# Designing a minibinder for a PilZ domain protein

The target is a PilZ domain-containing protein from Thermodesulfobacteriota.

Target sequence: MTEKRHYERVRFVEQAQVHCGDNIYSCMVTDISLKGCLLEFEQENLEQLCSDQSCEITLQLKGSDIVLRFEANTTHTHLHTVGFQFKSMPPESMTHLRRLLELNTGNPEEIDRELNYMMKQFMH

Starting minibinder: QLTFEWEAIVVLYQLLKASSPEEIRYYVKELEEERGVSLEEIIEFLEEVGDENSKKILAVLRQ

Here is the predicted structure of the unmutated complex.
Amino acid sequence: MTEKRHYERVRFVEQAQVHCGDNIYSCMVTDISLKGCLLEFEQENLEQLCSDQSCEITLQLKGSDIVLRFEANTTHTHLHTVGFQFKSMPPESMTHLRRLLELNTGNPEEIDRELNYMMKQFMH
Amino acid sequence: QLTFEWEAIVVLYQLLKASSPEEIRYYVKELEEERGVSLEEIIEFLEEVGDENSKKILAVLRQ
């Protein structure tokens, strides 16, 4: 089944940490969008630790002091990869996320259209 | 510091693009009434962003 995406996804390979309950896991971000991200872990079976609870994702941008923080829920698990949908974040995380997507896509108008699309999904 | 629900963040970013007082009032109303974001928090967010349009929006809100 071919998935039709509503949000620009950028391949973005950076180290991240996920905090679920009392456990902290090191992982790699492989794809990121305005709505969520894909994280790749060294081990399988991580879906049960993230099930039914929100997790905190911490991503430090390489070569800077910028840290992106997200609270997110799992959406999909396949082998070593777990998809997350963002629930909340500091505004600074969205600012940096938007800039990251704009720079990597070269298309700020598309990112703006995605933001408009998101808003229309929950405002009316 | 400040942390907002994802939906509120999206509306805050639409507010940043607002071009008229009517749009500004529309988004501020949504934030206050539906997303639990106070006017004080909206002002703090706009001050933190600090770009040219945020300053215009602040001027409208302070009148």

Every structure and binding outcome here is a computer prediction, not a laboratory measurement.

## 1. F4M/I9E

Is the F4M/I9E mutant predicted to bind more or less avidly than the parent sequence, meaning the best design so far?

Less avidly, by prediction, so the starting design stays. The binder's loop residue F4 packs against target P91 and shares a backbone hydrogen bond with M89, while I9, in helix 1, lies against target M89, P91 and M94. The mutant has no reliable pose. Putting a charge into this greasy patch is plausibly costly, but the two changes cannot be judged separately.

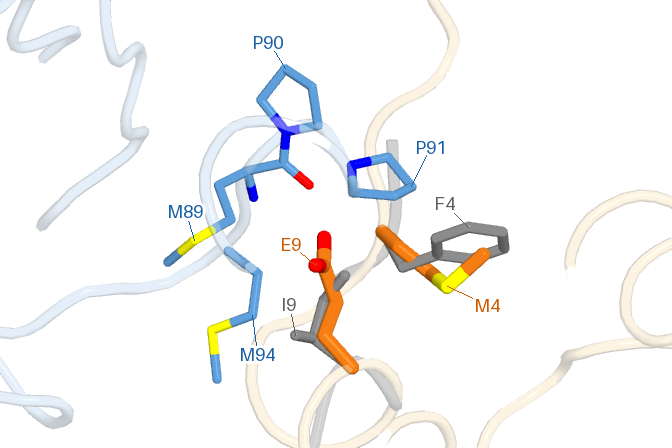
Close-up of F4M/I9E by target M89, P90, P91 and M94, with old side chains gray, new ones orange and target residues blue. Dashes in these pictures mark polar contacts in a single prediction; the text follows the consensus of the predictions, so the two can differ.

## 2. Y13G

Would Y13G tighten or loosen the predicted grip on the target?

Loosen it greatly, the model says. The binder's Y13, in helix 1, rests on target M94 and R98 and hydrogen-bonds to T95. Glycine has no side chain to do either job and tends to destabilize helices, which may be why the mutant cannot be placed with confidence.

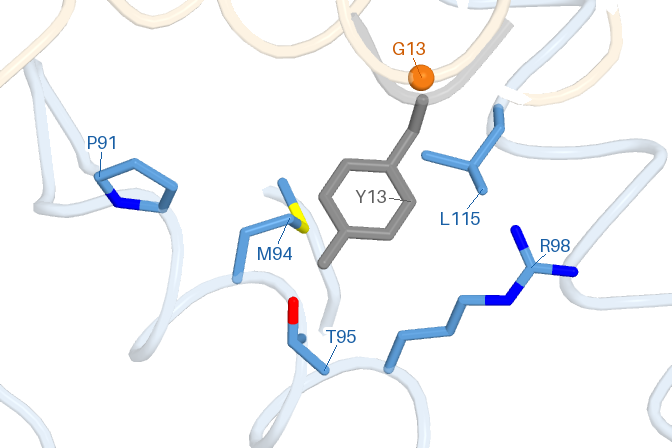
Y13G beside target P91, M94, T95, R98 and L115.

## 3. L2I

What impact does L2I have on predicted binding strength?

Predicted strength is essentially unaffected, and the parent sequence stays. In the binder's opening loop, leucine and its isomer both merely graze target P90 and P91. The binder's Q1 gains a contact with P90, to no evident benefit.

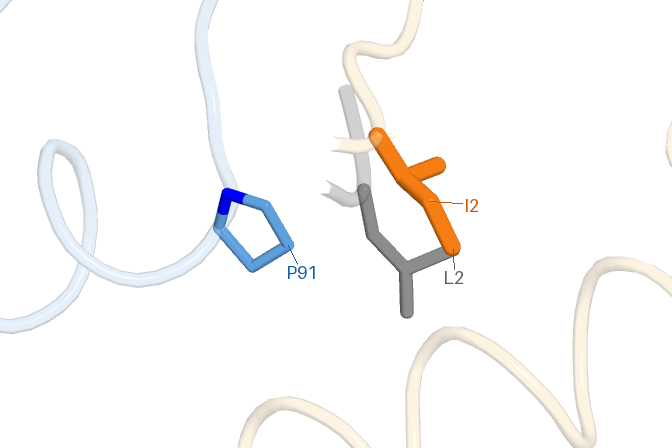
L2I near target P91.

## 4. E48Q

Does E48Q help or hurt predicted binding?

It helps in the prediction, and the mutant becomes the parent sequence. The binder's E48, in helix 3, holds a negative charge close to that of target E92. Glutamine is similar in size but neutral, and only brushes E92. The gain probably comes from relieving repulsion, since no new bond appears.

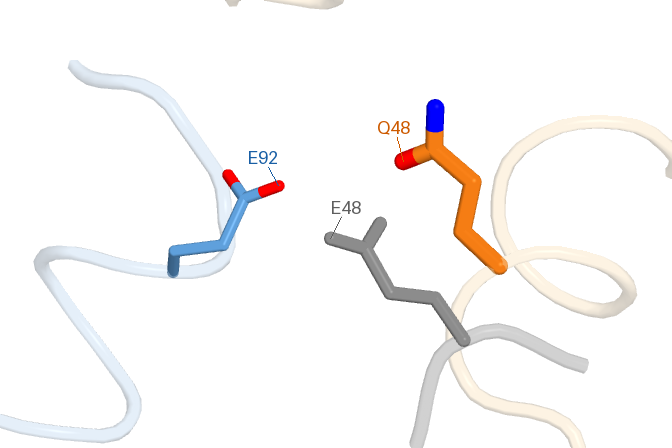
E48Q next to target E92.

## 5. E7R/Y13Q

Should we expect E7R/Y13Q to bind less or more avidly than the parent sequence?

More avidly, by prediction, and both changes are carried forward. At binder position 7, in helix 1, arginine packs on target F122 as glutamate did. Q13 gives up tyrosine's hydrogen bonds to target T95 in this pose, but keeps M94 and R98, reaches L115 and hydrogen-bonds to R98.

Glutamine's amide suits an arginine partner, and arginine can interact favorably with an aromatic ring, so either change could be responsible. Position 13 evidently works without a ring.

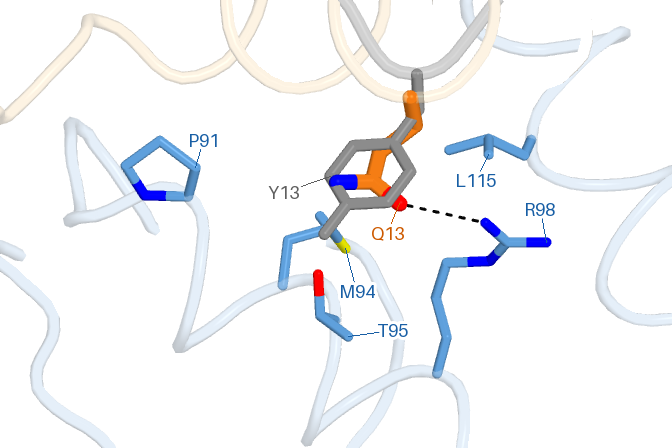
Y13Q among target P91, M94, T95, R98 and L115.

## 6. Y27T

Would the modelled grip tighten or loosen with Y27T?

It is predicted to loosen sharply. From helix 2, the binder's Y27 covers target M119 and M123, and aromatic rings pair well with methionine. The short threonine loses M119 and hardly reaches M123. New contacts from binder W6 to target F122 and from V10 to M118 do not compensate, suggesting that this spot needs a large side chain.

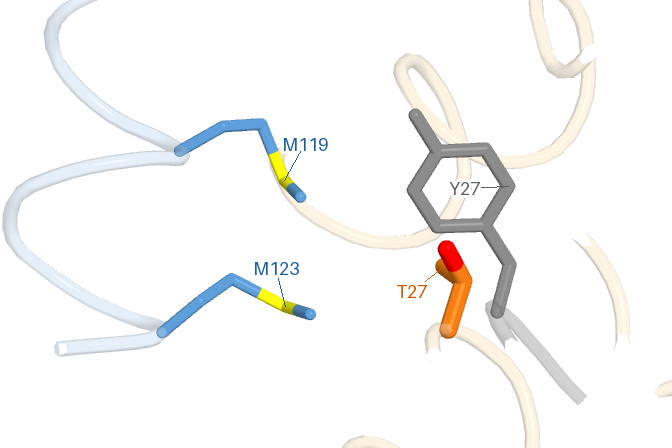
Y27T opposite target M119 and M123.

## 7. T3F

How does T3F affect computed binding strength?

Computed strength hardly moves, so the change is not kept. The binder's loop residue T3 touches target M89, whereas phenylalanine also spreads over R69, F70, E71, S88 and P90. Binder W6, V10 and L12 gain target F122, M118 and P91 respectively, but W6 loses L34, K35 and F86. A wider footprint does not necessarily make a better design.

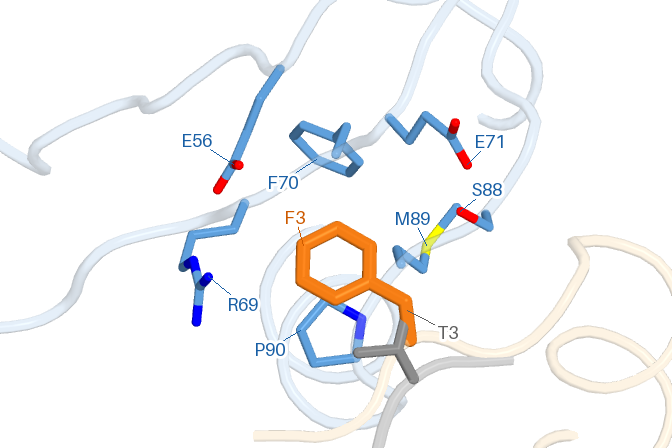
T3F with target E56, R69, F70, E71, S88, M89 and P90.

## 8. L2T

Is L2T predicted to help or hurt?

It is predicted to help, giving a new parent sequence. The binder's T2 skims target P90 and P91 as leucine did, and now M89 too. Binder W6 gains target F122, V10 gains M118 and L12 gains P91, while W6 leaves L34, K35 and F86.

The same shifts accompany T3F without benefit, so the contacts do not explain the improvement. A small polar residue may simply suit this lightly engaged loop position better than leucine or isoleucine.

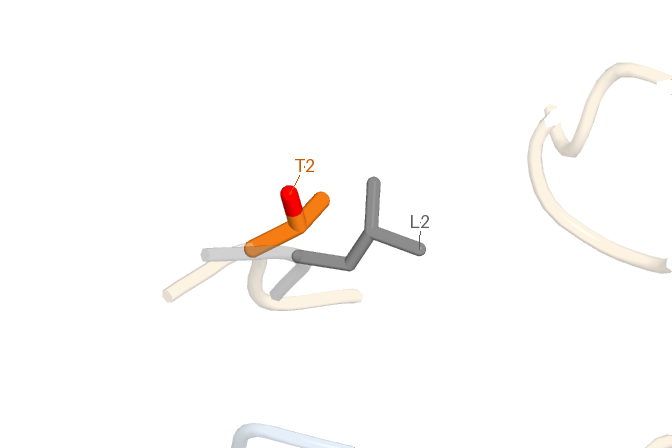
L2T, with no target residue close enough to draw.

## 9. Q14L/Y26R

Does the model have Q14L/Y26R binding less or more avidly than the parent sequence?

Far less avidly, it predicts. In the binder's helix 1, L14 keeps glutamine's contact with target M119 and adds L115 and N116. In helix 2, Y26 packs on target M123, but R26 finds no lasting partner, and binder E30 moves from M123 to M119. Uncovering M123 is a plausible cause, although neither change is tried alone.

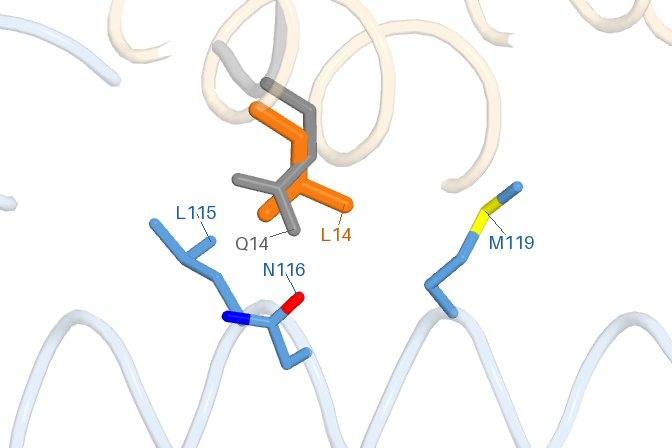
Q14L beside target L115, N116 and M119.

## 10. W6F/K17R

Would W6F/K17R make the predicted grip tighter or looser?

Looser, in the prediction. The binder's W6, in helix 1, packs on target K87, M118 and F122 and forms a backbone hydrogen bond with K87. F6 keeps these and adds L34, K35, F86, M89 and M94, but binder V11 and R35 lose F122, with V11 turning to M119.

Farther along helix 1, R17 retains lysine's salt bridge to target D112 and adds a hydrogen bond to N116. The loss around F122 may matter, but this pair alone cannot show which change is costly.

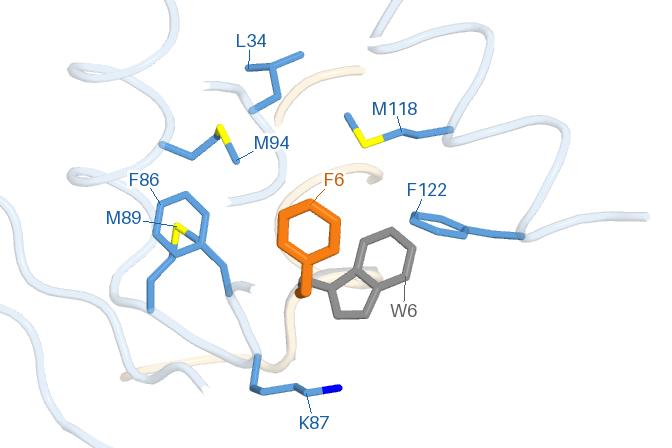
W6F among target L34, F86, K87, M89, M94, M118 and F122.

## 11. K17R

What does K17R alone do to predicted binding strength?

Predicted strength falls steeply. The binder's K17 forms a salt bridge with target D112 despite the nearby positive charge of R98. Here R17 touches D112 without the bridge, and binder W6 regains target L34, K35 and F86. Arginine's broader tip may fit less well, though it does form the bridge in the previous mutant, so that loss is at best a partial explanation.

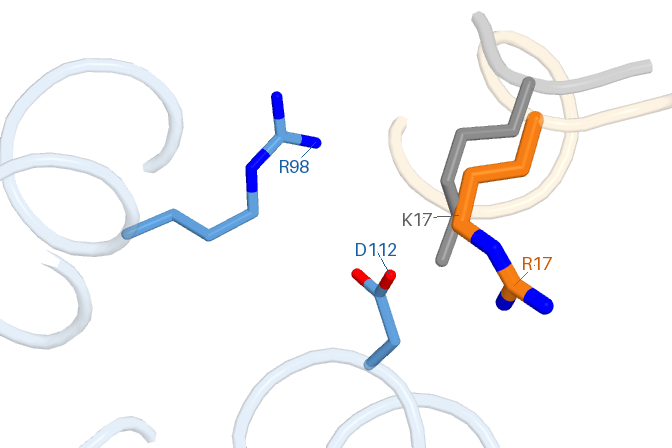
K17R near target R98 and D112.

## 12. E5S

In the model, does E5S help or hurt?

It hurts predicted binding badly. Glutamate and serine at this binder loop position both make only glancing contact with target K87 and S88. Elsewhere, binder L12 loses target P91, Q13 loses a hydrogen bond to T95 that it makes in the current parent sequence, and W6 regains L34, K35 and F86. Direct contacts explain little, but E5 might attract K87 from a distance or steady the start of helix 1.

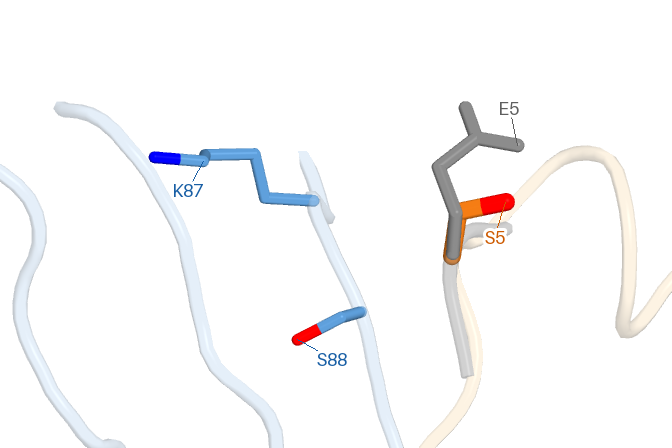
E5S near target K87 and S88.

## 13. R7T/K17R

Is R7T/K17R expected to bind more or less avidly than the parent sequence?

Less avidly, by prediction. The binder's T7 still touches target F122, R17 keeps the salt bridge to D112, and W6 again picks up L34, K35 and F86. These contacts offer no clear cause. The setback is milder than with K17R alone, a reminder that changes need not add up.

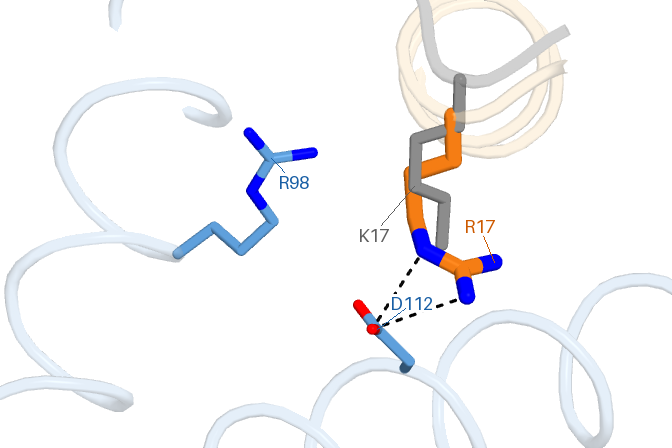
K17R in the double mutant, with target R98 and D112.

## 14. R7T

Would R7T on its own tighten or loosen the computed grip?

The computed grip loosens. Threonine keeps the contact with target F122, but binder W6 loses that ring while gaining L34 and K35, and Q14 gains target L115. Arginine's length and charge probably suit the edge of F122 better than a short, branched side chain, which is also less comfortable in a helix.

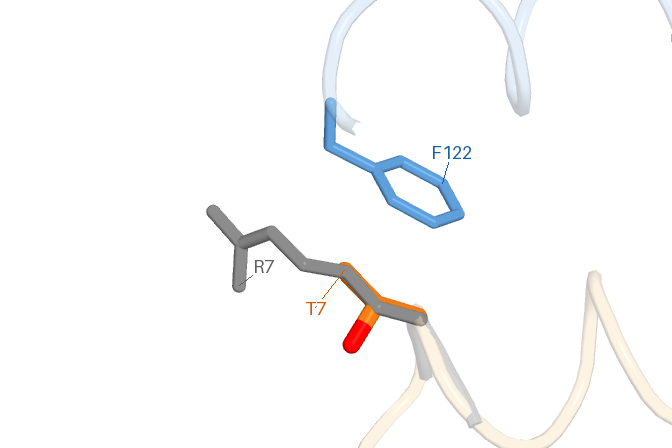
R7T against target F122.

## 15. W6F

What is the predicted impact of W6F alone on binding strength?

Predicted strength decreases. The binder's F6 keeps the backbone bond to target K87 and the packing on K87 and M118. It adds K35, F86, M89 and M94 but loses F122. Binder V11 shifts from F122 to M119, R35 also leaves F122, and Q13 stops packing on R98.

Both W6F mutants lose the V11 and R35 contacts with F122, so the larger tryptophan may seat the binder better against that ring.

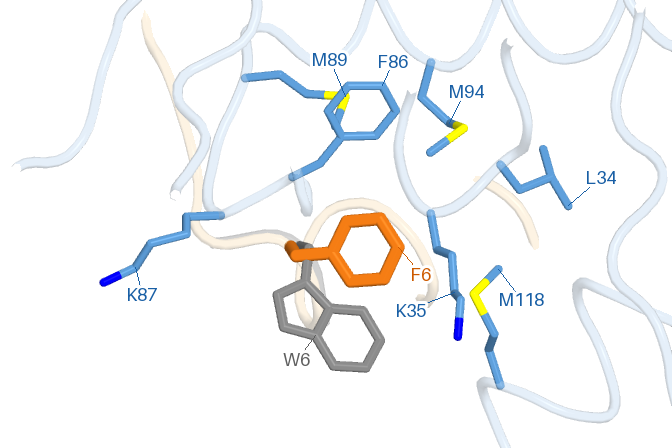
W6F among target L34, K35, F86, K87, M89, M94 and M118.

## 16. E5K/F45A

Does E5K/F45A help or hurt modelled binding?

It hurts modelled binding severely. The binder's K5 grazes target K87 and S88 as before, but with the same charge as K87. In helix 3, A45 still touches target P91, though without phenylalanine's ring. Binder V11 loses target F122, L12 loses P91 and Q13 loses its bond to T95, while W6 regains L34, K35 and F86. Several of these shifts echo E5S, so F45A cannot be assigned the blame.

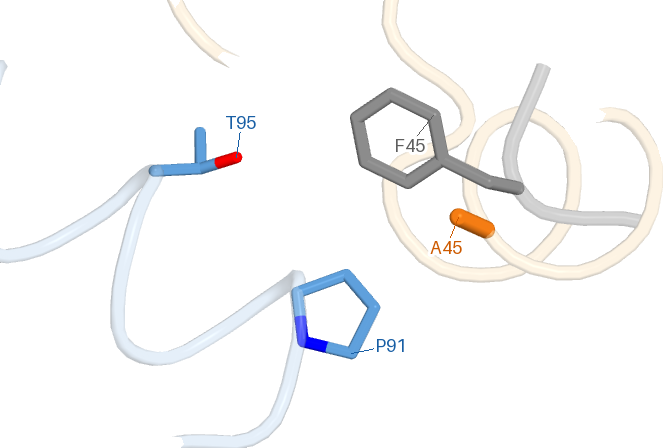
F45A near target P91 and T95.

## 17. L12T/E30A

Is L12T/E30A predicted to bind less or more avidly than the parent sequence?

Much less avidly, by prediction, and no dependable pose emerges. In the parent sequence, L12 in helix 1 packs on target P91, and E30 in helix 2 packs on target M123. Shortening both may weaken opposite ends of the interface or disturb the binder's fold, but their separate effects are unknown.

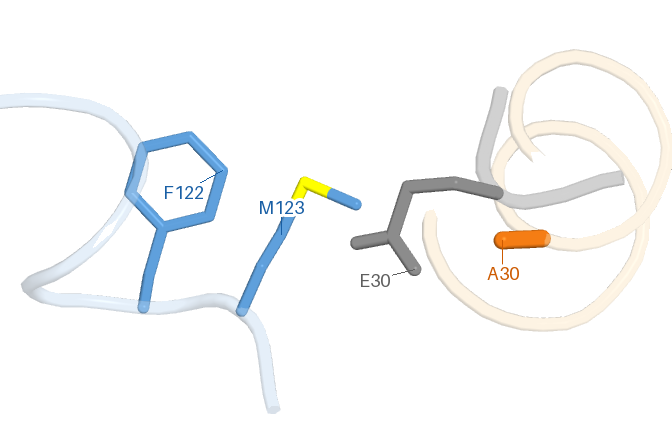
E30A near target F122 and M123, with the mutant laid onto the parent sequence's pose.

## 18. Q1R

Would Q1R tighten or loosen the predicted grip?

Probably neither, the prediction suggests, and the parent sequence stays. The binder's Q1 only brushes target P90 and E92, and R1 makes no persistent contact. The chain's tip is likely too mobile to exploit E92's opposite charge.

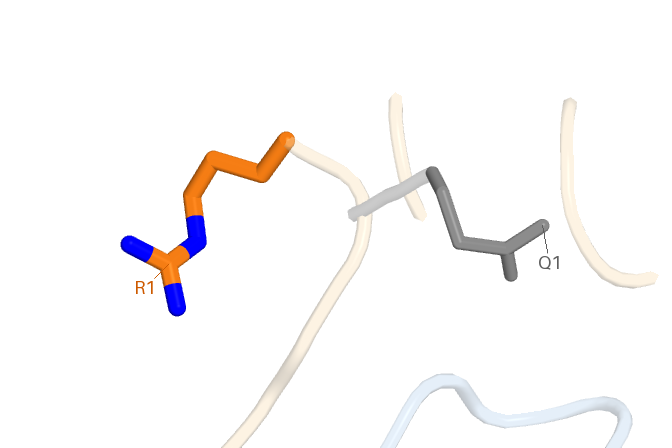
Q1R, with the old binder laid onto the new pose and no target residue close enough to draw.

## What the predictions favor

The best design carries L2T/E7R/Y13Q/E48Q. It is predicted to bind far better than the starting design, with a confidently modelled interface.

Final sequence: QTTFEWRAIVVLQQLLKASSPEEIRYYVKELEEERGVSLEEIIEFLEQVGDENSKKILAVLRQ

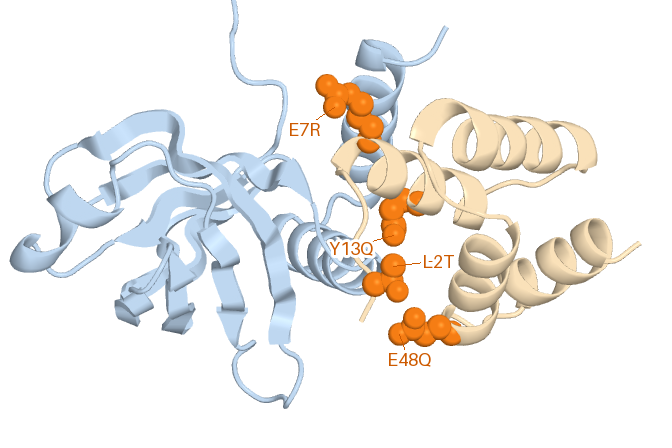
The final complex, with the target pale blue, the binder pale orange and changed side chains as orange spheres.

The predictions favor covering two hydrophobic patches on the target. Binder F4, I9, L12 and F45 gather around the patch formed by M89, P91 and M94, while the backbones of F4 and W6 hydrogen-bond to target M89 and K87. The evidence for keeping those four side chains nonpolar and bulky comes only from double mutants.

The other patch, target M118, M119, F122 and M123, meets binder W6, R7, V10, V11, Q14, Y26, Y27, E30 and R35. Single changes here favor tryptophan over phenylalanine at 6, arginine over threonine at 7 and tyrosine over threonine at 27.

At the polar margins, the predictions favor the binder's glutamine at 13 for hydrogen bonds to target T95 and R98, lysine at 17 facing D112, and a neutral residue at 48 beside E92. In the binder's opening loop they favor threonine at 2 and glutamate at 5, while positions 1 and 3 tolerate the changes tried.

They argue against glycine at 13, arginine at 17, a negative charge beside target E92 and smaller side chains over the patches. Extra contacts alone are no reason to keep a change.